Target: the DUF302 domain-containing protein from Rhodobacterales.

Target sequence: MIRTLATIGAFALSGVAAQAQDAATVPFDGDVEDAAFAVETAIVNQGLVIDFVSHVGEMLTRTGADLGLGPSPVGEGAQIFVFCSAAVSREVMEANPMNVAHCPYGIFVAQIDGETLVGRRVYDDASMAPVNALLEGIIAEATE

Starting minibinder: PSERFYRDLRRQHDYYEDRFRERYRELERNRDDSPRHRRKERRLDRIYRRAERYFRNAFDRYRQ

The predicted pose of the binder on its target:
């Protein structure tokens, strides 16, 4: 006797997959350069030090042209702001030392399908909850 | 160490003042009457006030 409930299929909406597991994004009202500046200043205003900025959009645009490929799939202005928090990093690594594999942290800005997005990695491990909260708070400030 | 920290903080503040000046000039060059442009202005003003509050507090703590 097969008891298949059709109502369970409603949770398989494809629109949720992009937000649920590997990355979480928030739409930004402005262009990607506005988003980049808002993210950068949100990090600095928390007293955090940006270790590195990856200009991934420029790299994909340049290498795409050199290789005869299409335009950057994340926009030419996409950037990743790479930083740590000494306090949060210590907290999560004391809870689980293997969390060293997740340092440093990043927030990205991109233009995907005509939409400017601010995003971050989502960490599924419960011991990484303080990092998830830190990144979410910075994005919330940047996208206000 | 306090002298070096003050110098680094001042350099960072000057850097962001230049960055804000550039962003405000870009807004002025692209000025129009649209609601979108006004939202960009309000956001930049909000970000600037937060940044200046951060630096003011950082300088105050350092000079104490």
């Amino acid at each position: 006797m097969i008891r298949t409930l059709a109502t369970i299929g409603a949770f398989a909406l494809s629109g949720v997959a992009a937000q649920a597991q590997d990355a979480a994004t928030v739409p930004f009202d402005g262009d990607v350069e506005d988003a980049a500046f808002a993210v950068e200043t949100a990090i600095v205003n928390q007293g955090l030090v940006i270790d590195f900025v990856s200009h991934v959009g420029e790299m994909l645009t340049r290498t795409g042209a050199d290789l005869g490929l299409g335009p950057s799939p994340v926009g030419e202005g996409a950037q990743i702001f790479v930083f740590c928090s000494a306090a949060v990093s210590r907290e999560v690594m004391e809870a689980n030392p293997m969390n060293v594999a997740h340092c440093p942290y990043g927030i990205f800005v991109a233009q995907i399908d005509g939409e400017t997005l601010v995003g971050r990695r989502v960490y599924d491990d419960a011991s990484m909850a303080p990092v998830n909260a830190l990144l979410e708070g910075i994005i919330a400030e940047a996208t206000e | 160490p306090s002298e070096r920290f003050y110098r680094d903080l001042r350099r960072q503040h000057d850097y962001y003042e230049d960055r804000f000046r550039e962003r405000y000039r870009e807004l002025e060059r692209n000025r129009d009457d649209s609601p979108r442009h006004r939202r960009k202005e309000r956001r930049l003003d909000r970000i600037y006030r937060r940044a200046e509050r951060y630096f003011r507090n950082a300088f105050d703590r350092y000079r104490q």

All structures and binding outcomes here are computational predictions, and none has been measured.

## Candidate 1

R39->Y + R50->H + Y54->G, all on binder helix 2, is predicted to bind far more weakly than the starting design, which remains the baseline. Y39 touches target D29 without the former salt bridge, H50 loses the bridge to target E144, and G54 gives up packing on target N45 and G47. Binder R43 also loses its hydrogen bond to the target backbone. With so many losses, no single mutation can be blamed.

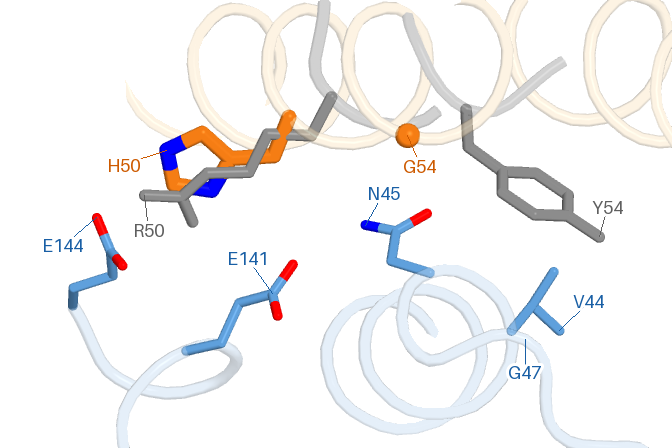
R50->H + Y54->G near target V44, N45, G47, E141 and E144, with old side chains gray, new ones orange and target residues blue. Throughout, dashed lines are the polar contacts of just the one model drawn; the text counts only contacts that most of the models share.

## Candidate 2

With Y54->D alone, the modelled interface deteriorates sharply. Tyrosine lies against target N45 and G47, where a helix gives way to a loop, while aspartate only grazes N45. The lost packing is a likely cause, and a negative charge may also suit this acidic target poorly.

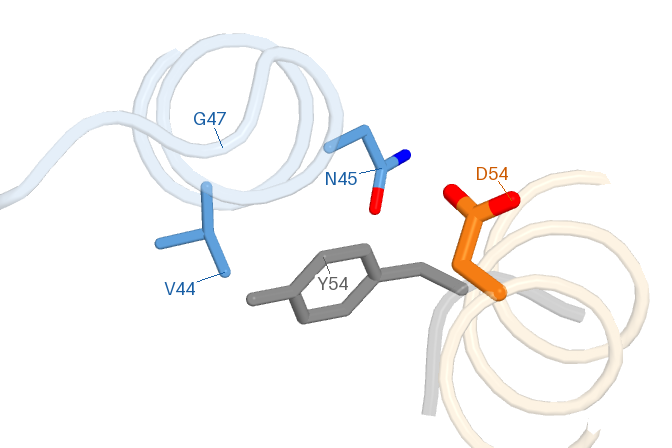
Y54->D beside target V44, N45 and G47.

## Candidate 3

R19->W, on binder helix 1, underperforms badly in silico. The baseline arginine does two jobs, resting against target F37 and forming a salt bridge with target E40. The variant cannot be placed reliably, so its contacts are unknown, but a bulky, neutral indole cannot reproduce that charge pairing.

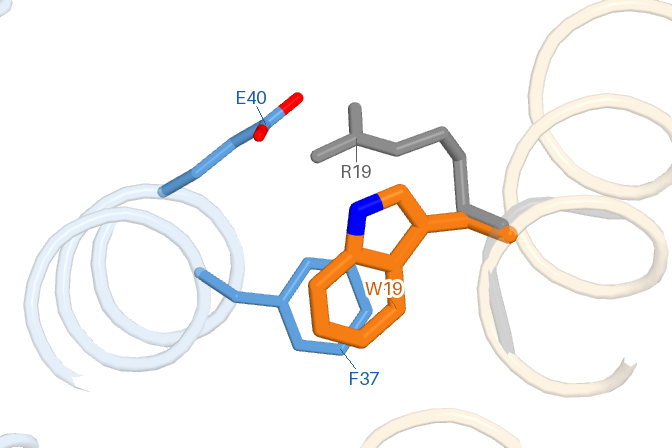
R19->W laid onto the baseline pose, with target F37 and E40.

## Candidate 4

R19->L + R23->K + R43->F is predicted to bind much more weakly. L19 and K23 still touch target F37, but the salt bridges to target E40 and D34 disappear, as does the hydrogen bond to target E33's backbone. On helix 2, F43 keeps target F28 and adds D34 and A38, but loses the backbone bond to E144. Binder I47 also shifts its packing. Nonpolar contact seems a poor substitute for these polar links.

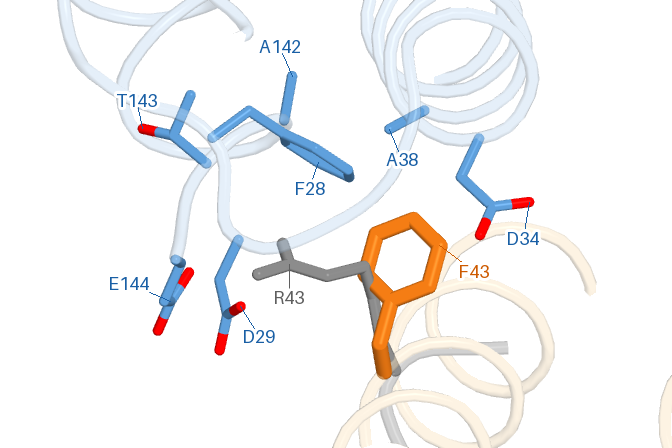
R43->F among target F28, D29, D34, A38 and A142 to E144.

## Candidate 5

Y54->F leaves the modelled interface essentially unchanged, and the baseline keeps tyrosine. Phenylalanine covers target N45 and G47 just as tyrosine does. Set beside the glycine and aspartate results, this suggests that the ring matters and the hydroxyl is dispensable.

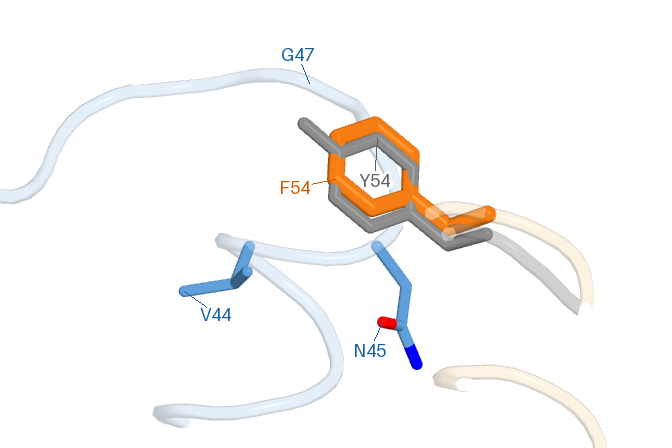
Y54->F beside target V44, N45 and G47.

## Candidate 6

R19->P underperforms by a wide margin in silico, and no dependable pose emerges. Proline lacks the reach and charge that let arginine span target F37 and E40. It also has no backbone amide hydrogen, so it may distort binder helix 1.

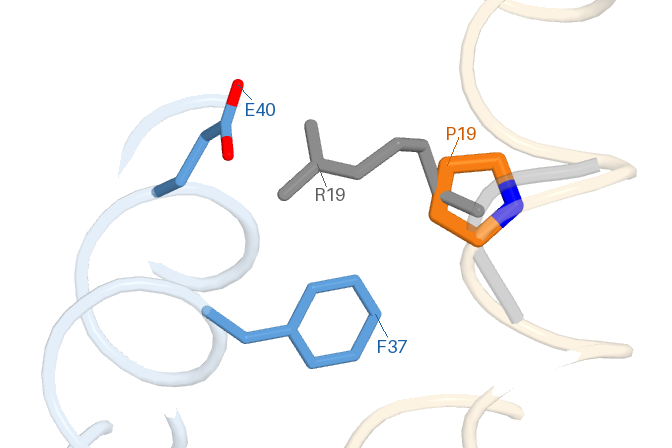
R19->P with target F37 and E40.

## Candidate 7

R10->Q, on binder helix 1, is predicted to bind about as tightly as the baseline and is not carried forward. Neither side chain holds a lasting contact with the target, which probably explains why this positive charge can be spared.

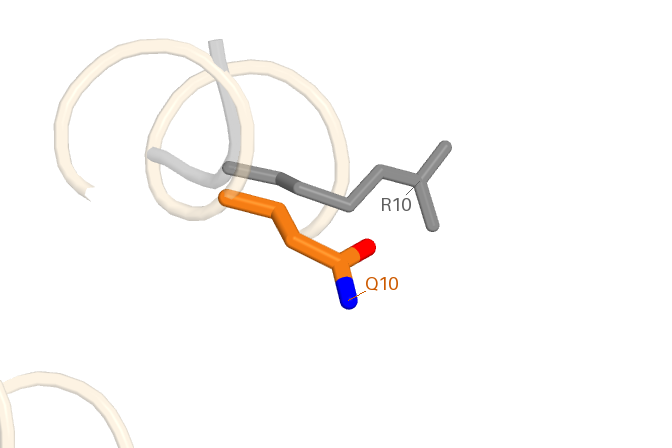
R10->Q, with no target residue near enough to draw.

## Candidate 8

After Y16->W on binder helix 1, the modelled interface deteriorates severely. Tyrosine hydrogen-bonds to target E40 and fits against E40, T41 and V44 along the target helix. The tryptophan variant has no trustworthy pose. Its larger ring may fit poorly, or the hydroxyl may be missed.

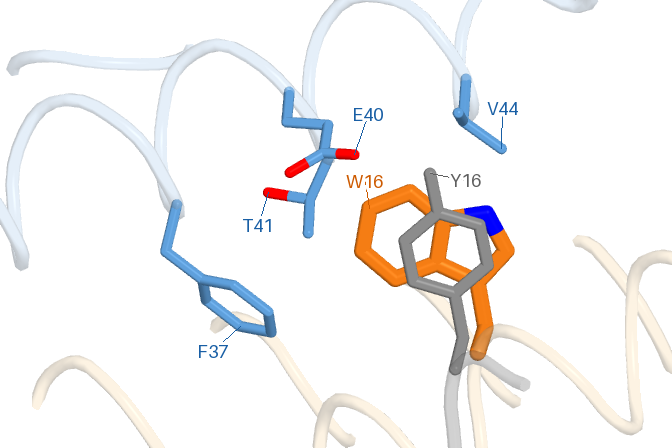
Y16->W with target F37, E40, T41 and V44.

## Candidate 9

R46->K, on binder helix 2, performs on a par with the baseline in silico, so arginine stays. Lysine keeps the hydrogen bond to target E144's backbone but no longer packs against that residue. Meanwhile, binder R50 gains a backbone bond to target E141, and binder Y16 loses target T41. Either long, basic donor appears adequate here.

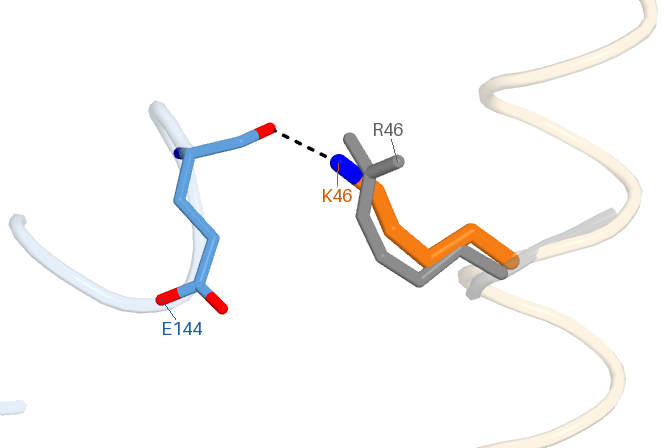
R46->K beside target E144.

## Candidate 10

Y15->L, on binder helix 1, is predicted to bind more weakly. Tyrosine only brushes target E40, and leucine makes no persistent contact. So small a difference does not readily explain the result.

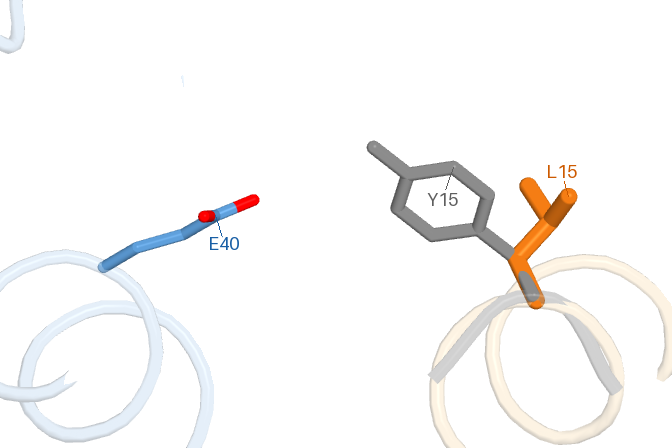
Y15->L near target E40.

## Candidate 11

R23->Y greatly underperforms in silico. From helix 1, arginine bridges to target D34, hydrogen-bonds to the backbone of target E33 and leans on target F37. The variant's placement is uncertain, but a rigid, neutral ring is unlikely to fill all three roles.

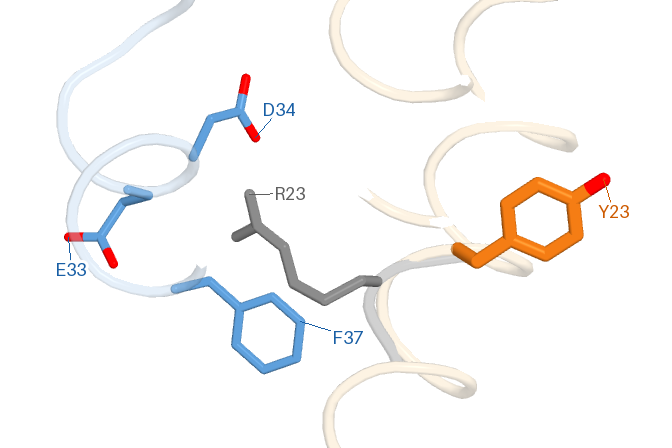
R23->Y laid onto the baseline pose, with target E33, D34 and F37.

## Candidate 12

With I47->M on helix 2, the binder is predicted to bind more tightly, and this becomes the baseline. Isoleucine touches target A38 and T41, whereas methionine touches F37 and A38. Binder F20 now picks up target T41, and binder Y54 reaches target V44. The flexible, unbranched side chain plausibly lets both binder helices settle more snugly against the target helix.

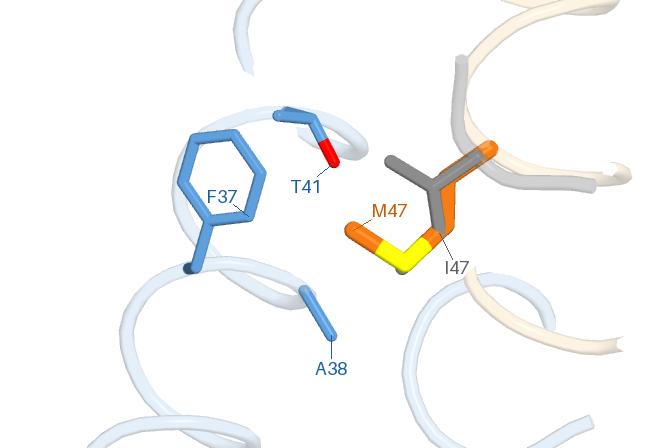
I47->M with target F37, A38 and T41.

## Candidate 13

Adding R19->V + R23->N + R46->S to the new baseline makes the modelled interface deteriorate steeply, leaving no reliable pose. These arginines supply salt bridges to target E40 and D34, packing on target F37 and a backbone bond to target E144. Short, neutral replacements probably cannot sustain that network, though their separate effects are unresolved.

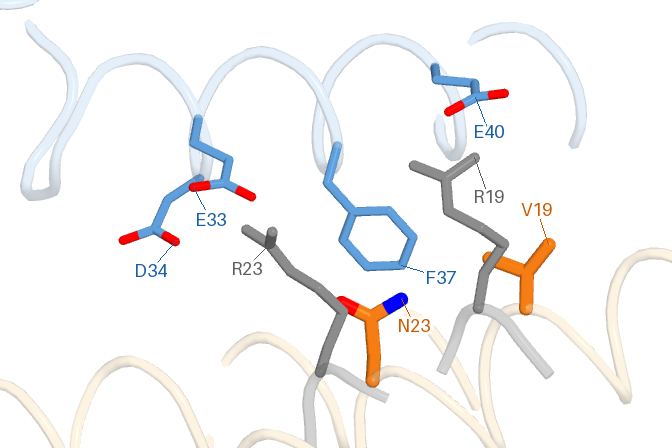
R19->V + R23->N with target E33, D34, F37 and E40.

## Candidate 14

F20->M + R43->L + M47->I is predicted to bind far more weakly. In the baseline, F20 on helix 1 and M47 on helix 2 share target F37, while R43 lies against target F28 and bonds to the backbones of target D29 and E144. The variant has no credible pose. Removing a ring and a hydrogen-bond donor while undoing the earlier gain may all contribute.

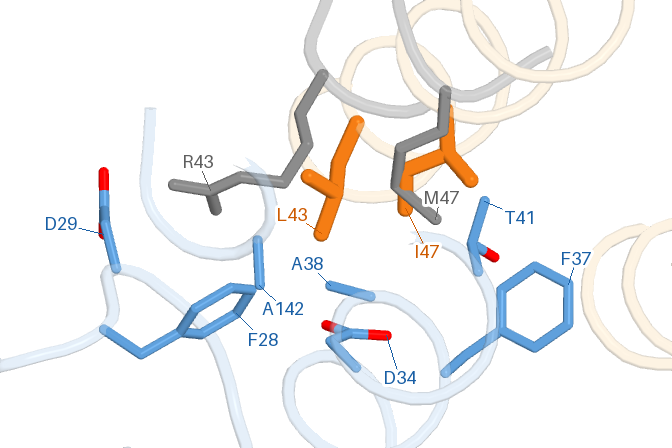
R43->L + M47->I among target F28, D29, D34, F37, A38, T41 and A142.

## Candidate 15

Y16->N + R19->Y + R50->I underperforms heavily in silico. Baseline Y16 and R19 both engage target E40, and R50 pairs with target E144. The new contacts cannot be assigned with confidence, but losing two salt bridges and the ring at binder position 16 is a plausible explanation.

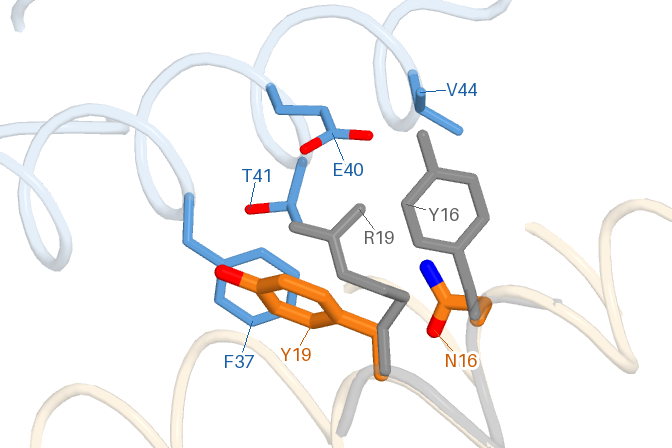
Y16->N + R19->Y laid onto the baseline pose, with target F37, E40, T41 and V44.

## Candidate 16

With F5->E + R11->A + A51->M, the modelled interface improves, and all three mutations enter the baseline. Binder positions 5 and 11, on helix 1, make no stable target contact before or after. On helix 2, M51 only skims target N45, as alanine does. The contacts do not explain the gain, and no one mutation can take the credit.

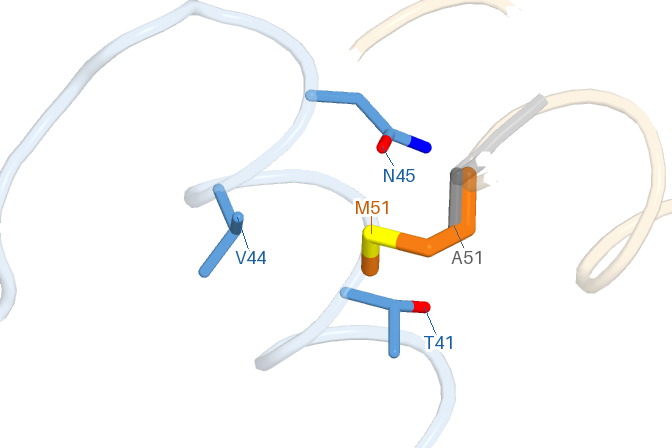
A51->M near target T41, V44 and N45.

## What the predictions favor

The best design is candidate 16, which carries F5->E + R11->A + I47->M + A51->M and is predicted to bind far more tightly than the start.

Final sequence: PSEREYRDLRAQHDYYEDRFRERYRELERNRDDSPRHRRKERRLDRMYRRMERYFRNAFDRYRQ

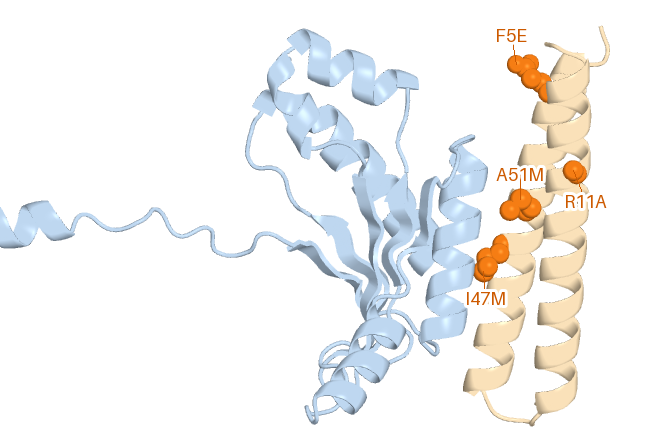
The final complex, with the target pale blue, the binder pale orange and side chains that differ from the start as orange spheres.

The predictions favor a binder that covers target F37, A38, T41 and V44 with well-fitted aromatic and nonpolar side chains: tyrosine at 16, phenylalanine at 20, methionine rather than isoleucine at 47, and tyrosine or phenylalanine at 54.

Around that patch, they favor long, basic side chains facing the target's acids. Binder R19 and R23 pair with target E40 and D34 while also lying against F37, and every candidate replacing either is predicted to bind far more weakly. Binder R36 and R39 pair with target D29, binder K40 with target D34, and binder R50 with target E144. Binder R43 and R46 hydrogen-bond to the target's C-terminal backbone, with lysine also serving at 46. Support is less direct for binder F20, R39, R43 and R50, which change only in combinations, and R36 and K40 are untested.

The predictions argue against trading the salt-bridging arginines for neutral residues, putting proline at binder position 19, enlarging Y16 to tryptophan, replacing Y15 with leucine, or removing the ring at 54.